Minibinder variants against an Inovirus Gp2 family protein

The target is an Inovirus Gp2 family protein from Enterobacterales.

Target sequence: MSIVNPNYQMNPFLLAQLHNHVHTLQARYSKLLAFRMDFFYLKDSVLFKQRTNDYSLCDIWRLAEMAMEFNGVIGYAWVMEYTAQHGIHFHAVFYLNGHQHQNYFPTAQCITQHWQAITRGQGYVHDCSRDTTRYPRQGQGRLDHTQTRRFNALLYAVSYLAKEEQKDGVYCYRTSRVEPPSGRGRPRQQ

Starting binder sequence: SDEERFARFYALIKRAEAAVEAKMEELEERYPDADPLTAEVTLTNEDGDPITAIYVRSMGPRARRR

The predicted pose of the binder on its target:
Amino acid sequence: MSIVNPNYQMNPFLLAQLHNHVHTLQARYSKLLAFRMDFFYLKDSVLFKQRTNDYSLCDIWRLAEMAMEFNGVIGYAWVMEYTAQHGIHFHAVFYLNGHQHQNYFPTAQCITQHWQAITRGQGYVHDCSRDTTRYPRQGQGRLDHTQTRRFNALLYAVSYLAKEEQKDGVYCYRTSRVEPPSGRGRPRQQ
Amino acid sequence: SDEERFARFYALIKRAEAAVEAKMEELEERYPDADPLTAEVTLTNEDGDPITAIYVRSMGPRARRR
């Protein structure tokens, strides 16, 4: 079963970092609820025309750190891209604690509202989890550590962030820090 | 404060971009004929925030952006 989207060539270091991040989250949290979002500036806006890489990176950093303040948001990853048609934009994945959430949509709405606020109405968001034509194998939804097929589908969906195209020149990415276990758990058995 | 955290993250971005550009210059000298050539640098600020900058250069049919 493929864990890499075959339609794209992958940056091997970025792919490894993004996949290792998913593995780390699943090792720390027994159930994940993952969803993909893409962040853009409106084509006719001042920000689309004038936002530099460094200020754009600050925009996505503010958004992602604010998202970690929401109850049950346990992680994220984002990657910067550029095209002439879409300008600077970001592909992201967010992770919720699947024990606390059964539906990502309210959290995605809050994240969307904050992107609009950060960009002063000049940004928009694409909820990739709803676009099955464009993203036919998304791997979103609640996962527990025993669902290998769904976990591999998540790895497949996340691999899209690691594609080499649209990443010419200098670009940045970030994966959220995963807190180590508190140490309260039962000892593991062989 | 939010303003201080923003300033530290902005400085981190500038440091990371400068570092990956310097690494790319080193790699271009070492491997002048490589295509593509990729450099990656991860830096962390005093708040413990990491960021990774990547510089990709391709000499193929697609011209470099600048």

Nothing here rests on measurement; every structure and outcome is a computed prediction.

1. If D2M goes ahead, the starting design is predicted to remain the better binder. Binder D2, in the first helix, has no stable partner on the target. The methionine candidate cannot be placed reliably, so contacts do not explain the loss.

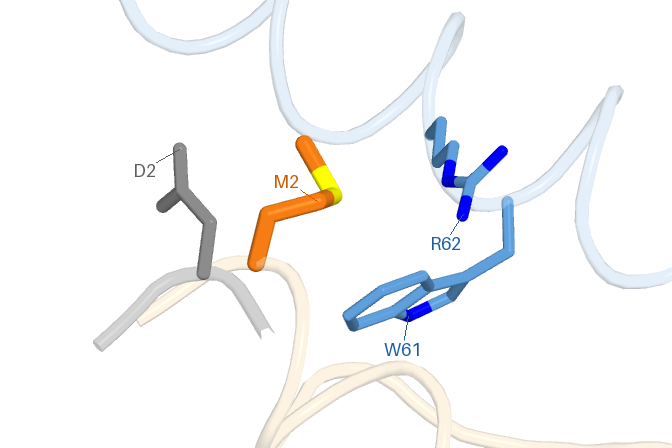
D2M overlaid on the earlier design's pose, with the old side chain gray, the new one orange, and target W61 and R62 blue. These views use one predicted model apiece and draw its polar contacts as dashes; only those that persist from model to model count as bonds in the text.

2. Quick pass on F6L/P36E: seems to hurt predicted binding. In the starting design, helix residue F6 rests against target Y55, C58 and R62, while loop residue P36 makes no lasting contact. This candidate's binding position is uncertain, and neither swap can be blamed separately. The starting design stays.

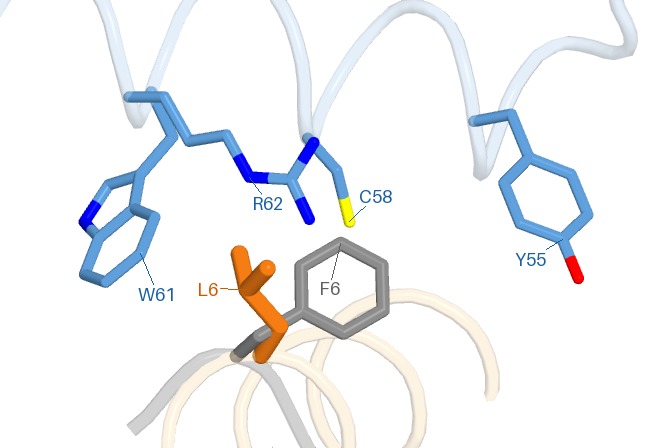
F6L overlaid on the earlier design's pose, with target Y55, C58, W61 and R62.

3. In our computational screen, V56R is predicted to strengthen binding greatly. Binder V56, in the second strand, offers only a backbone hydrogen bond to target G169. Arginine keeps that bond, lies against target E164 and forms salt bridges with E164 and D168. A long, positive side chain appears well suited to these acidic loop residues. This candidate becomes the best design so far.

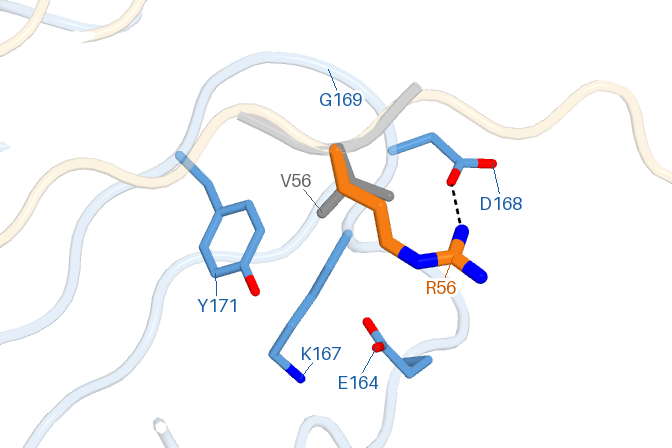
V56R with target E164, K167, D168, G169 and Y171.

4. With A53L, the candidate is expected to bind less well than the best design so far. Binder A53, in the second strand, only grazes target Y171 and C172. Leucine sits against target V170 and C172, but a hydrogen bond from the backbone of binder G48 to target R177 disappears. The added bulk may shift the strand at a cost that outweighs the new packing. Alanine stays.

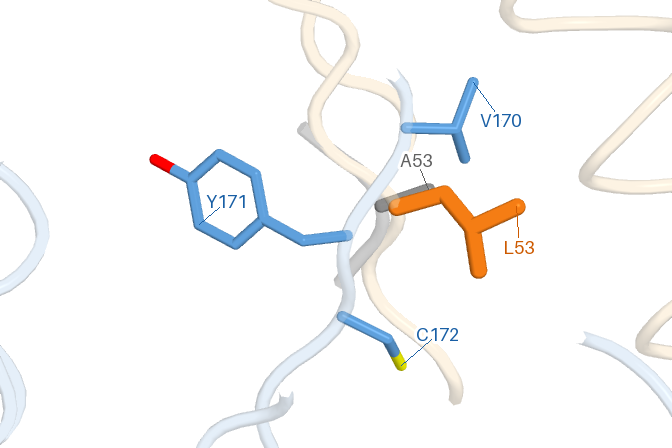
A53L with target V170, Y171 and C172.

5. A quick pass on D2L/Y55W predicts weaker binding. Leucine gives binder position 2 a contact with target W61, and tryptophan covers target G169 and V170 as the binder's strand residue Y55 does. Elsewhere, binder E40 loses touch with target F13. That loss may contribute, but it cannot be traced to either swap, and both are dropped.

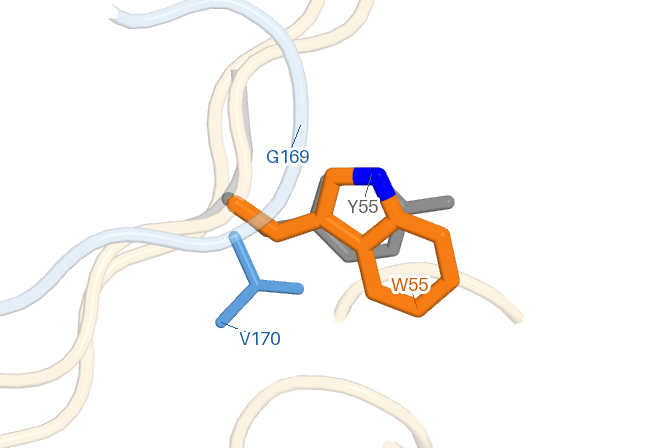
Binder Y55W with target G169 and V170.

6. The screen predicts that I13V/I54F weakens binding sharply. Helix residue I13 nestles among target D54, L57, C58 and W61. Strand residue I54 pairs its backbone with target Y171 and lies against Y171 and Y173. The candidate has no dependable bound structure. Valine may underfill one site, or phenylalanine may crowd the other. Both isoleucines stay.

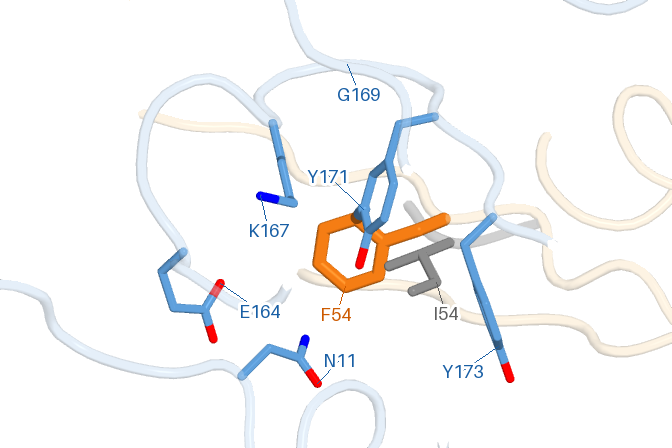
I54F with target residues including G169, Y171 and Y173.

7. If D47W goes ahead, the best design so far is predicted to remain by far the better binder. Binder D47 sits in a loop and just brushes target R177. So slight a contact does not explain the large drop, and the tryptophan candidate's placement is too uncertain to say more.

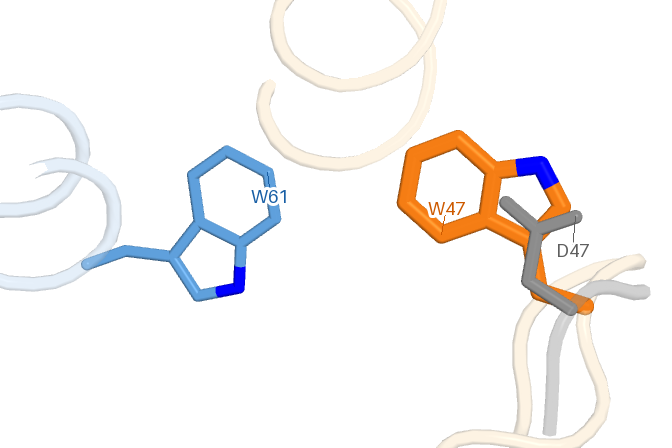
D47W with target W61.

8. Quick pass on I51T/R56S: seems to hurt modelled binding badly. Binder I51, in the second strand, fits against target W61, W78 and C172, while binder R56 pairs with target E164 and D168. No trustworthy arrangement emerges for the candidate. Threonine offers less nonpolar surface and serine cannot form salt bridges, so either could contribute. Neither is kept.

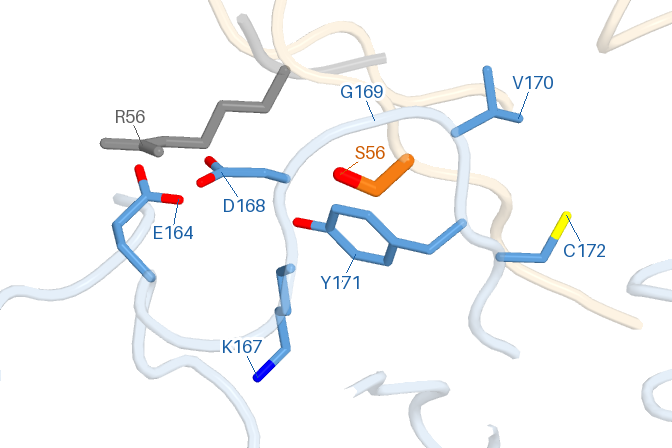
R56S overlaid on the earlier design's pose, with target residues including E164, D168 and G169.

9. In our computational screen, D2M, now alongside R56, is predicted to strengthen binding. Where aspartate has no stable contact, methionine lies against target W61, a reasonable match between a flexible nonpolar chain and an aromatic ring. Binder K14 gives up its packing against target D54. The same swap loses in candidate 1, which lacks only V56R, so methionine may help only once the arginine steadies the complex. The best design so far now carries D2M/V56R.

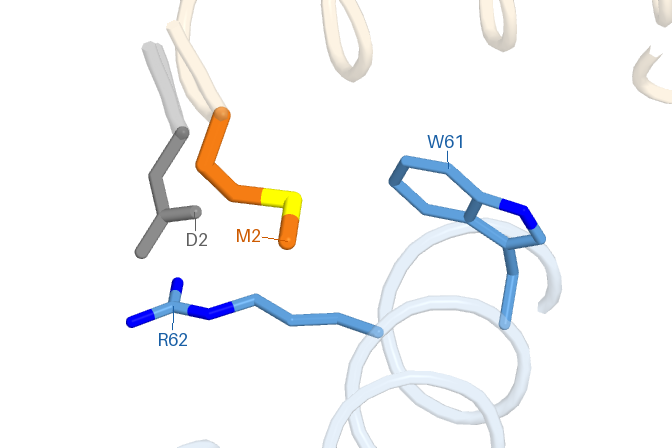
D2M with target W61 and R62.

10. With I13R, predicted binding falls far short of the best design so far. Arginine preserves this helix position's contacts with target D54 and L57 and adds a salt bridge to D54. However, binder Y10 separates from target Y55, and binder I51 from target W78. The longer, charged side chain may unsettle the surrounding packing more than a salt bridge can repay. Isoleucine stays.

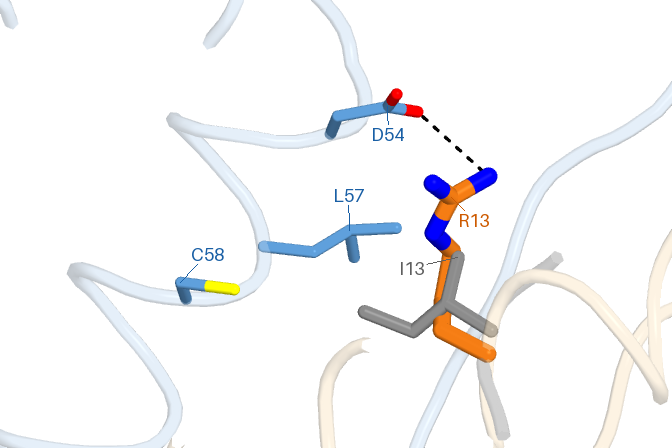
I13R with target D54, L57 and C58.

11. A quick pass on D49H/R57P predicts much weaker binding. Both positions lie in the binder's second strand. D49 forms a salt bridge with target R174 but also sits near the negative target E65, while R57 has no regular partner. The candidate cannot be positioned with confidence. Losing the salt bridge could matter, as could proline's poor fit in a strand. The pair is dropped.

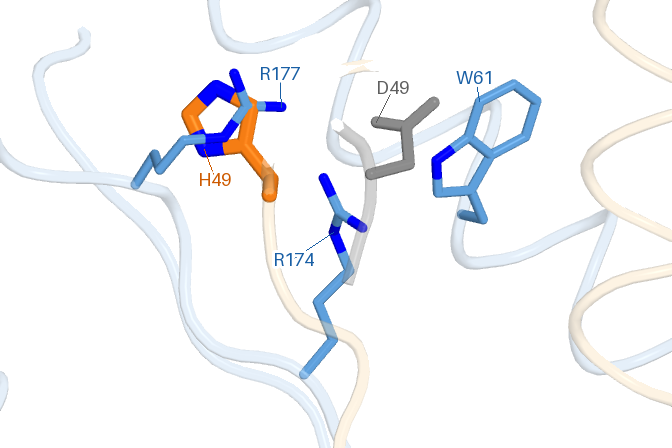
D49H overlaid on the earlier design's pose, with target W61, R174 and R177.

12. The screen predicts that E17A/Y55Q weakens binding greatly. Helix residue E17 holds a negative charge near target D54, and binder Y55 covers target G169 and V170. How the candidate would sit is unresolved. Any relief of repulsion may be outweighed by losing the aromatic ring, though neither swap is tested alone. Both are set aside.

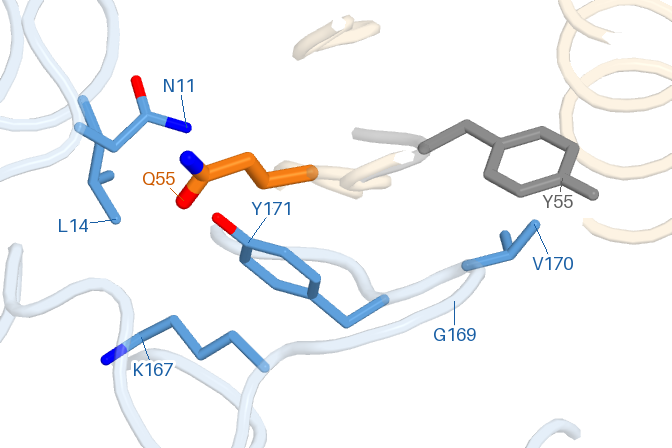
Binder Y55Q overlaid on the earlier design's pose, with target residues including G169, V170 and Y171.

13. If F9W/G48L goes ahead, the best design so far is expected to remain much the stronger binder. Helix residue F9 leans on target W61, while G48, in the binder's second strand, has no consistent contact. No reliable complex is modelled. The larger ring may not fit, or the backbone may need glycine's flexibility.

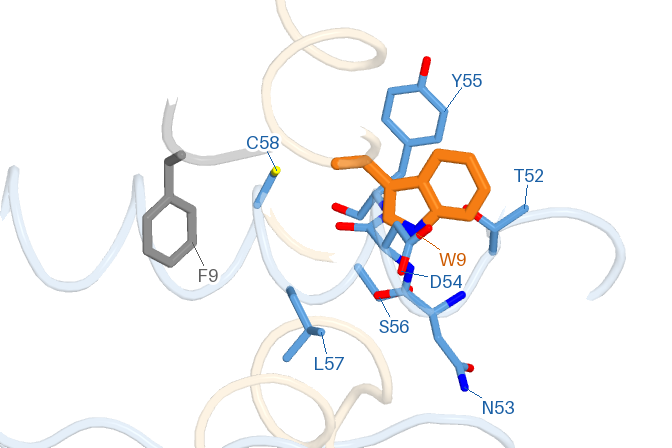
F9W overlaid on the earlier design's pose, with target residues including D54, L57 and C58.

14. Quick pass on V20L: seems to hurt predicted binding severely. Valine and leucine both reach target V170 from the binder's first helix. Binder Y10 gains a hydrogen bond to target D54, and binder E17 no longer sits close to that like charge. Both changes look favorable, so the contacts do not explain the result. Valine stays.

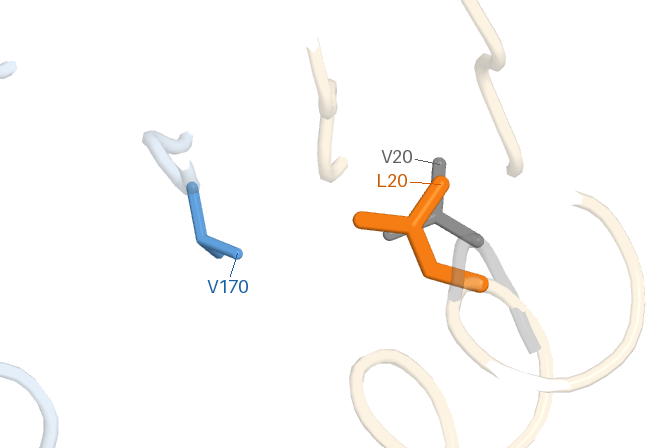
V20L with target V170.

15. In our computational screen, F6L/P50S is predicted to strengthen binding. Leucine retains phenylalanine's contacts with target C58 and W61. In the second strand, serine keeps the backbone hydrogen bond to target R174 and adds a further hydrogen bond to it, as a hydroxyl side chain can. Binder D49 gains contact with target W61, and binder R5 is no longer near the positive target R174. The serine bond is a plausible contributor, but neither swap is isolated, and F6L also appears in the losing candidate 2. Both swaps join the best design so far.

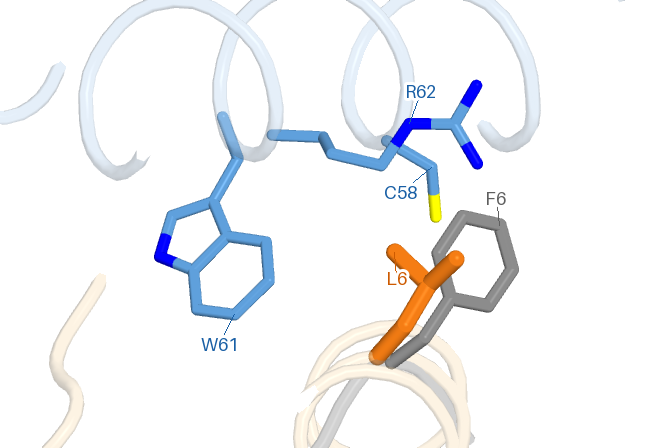
F6L with target C58, W61 and R62.

16. With K14M, the candidate is predicted to roughly match the best design so far as a binder. Helix residue K14 forms a salt bridge with target D54, whereas methionine simply rests against it. Packing may compensate for the lost charge pair, or the pair may contribute little. Lysine stays.

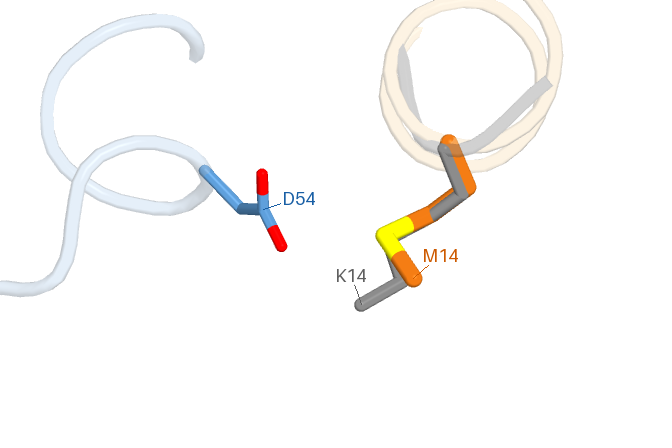
K14M with target D54.

The best design overall is candidate 15, carrying D2M/F6L/P50S/V56R. It is predicted to bind far better than the start, and its interface is modelled with confidence.

Final binder sequence: SMEERLARFYALIKRAEAAVEAKMEELEERYPDADPLTAEVTLTNEDGDSITAIYRRSMGPRARRR

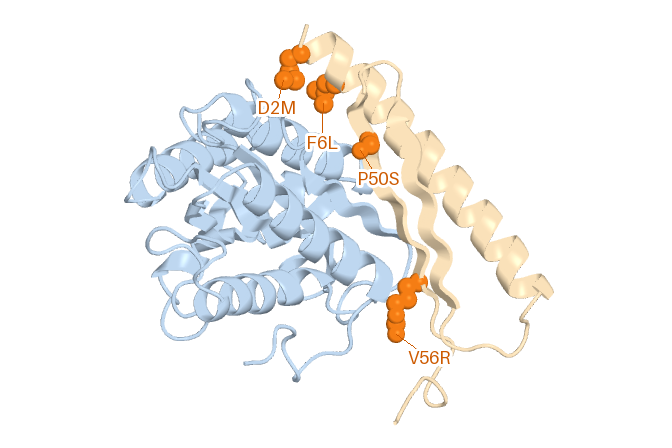
The whole final complex, with the target pale blue, the binder pale orange, and side chains that differ from the start as orange spheres.

For this target, the predictions favor a binder that pairs a strand with the target's backbone and lays a helix over the surface around target W61. Binder T52, I54 and R56 make backbone hydrogen bonds to target Y173, Y171 and G169, respectively. The clearest side-chain preference is arginine at binder position 56, reaching target E164 and D168. The favored strand also has isoleucines at 51 and 54, tyrosine at 55, and serine at 50 bonding to target R174, though serine is tested only together with L6.

On the helix, the predictions favor nonpolar or aromatic side chains: binder M2, L6 and F9 around target W61, and binder Y10 and I13 along the target stretch from D54 to C58. M2 helps only with R56 present, and position 14 accepts lysine or methionine.

The predictions disfavor leucine in place of the smaller binder V20 or A53, arginine at position 13 and tryptophan at position 47. Paired swaps also suggest caution at binder positions 9, 48, 49, 51, 54 and 55, and with proline in the strand. An added contact is best avoided when it comes at the expense of packing or hydrogen bonds elsewhere in the interface.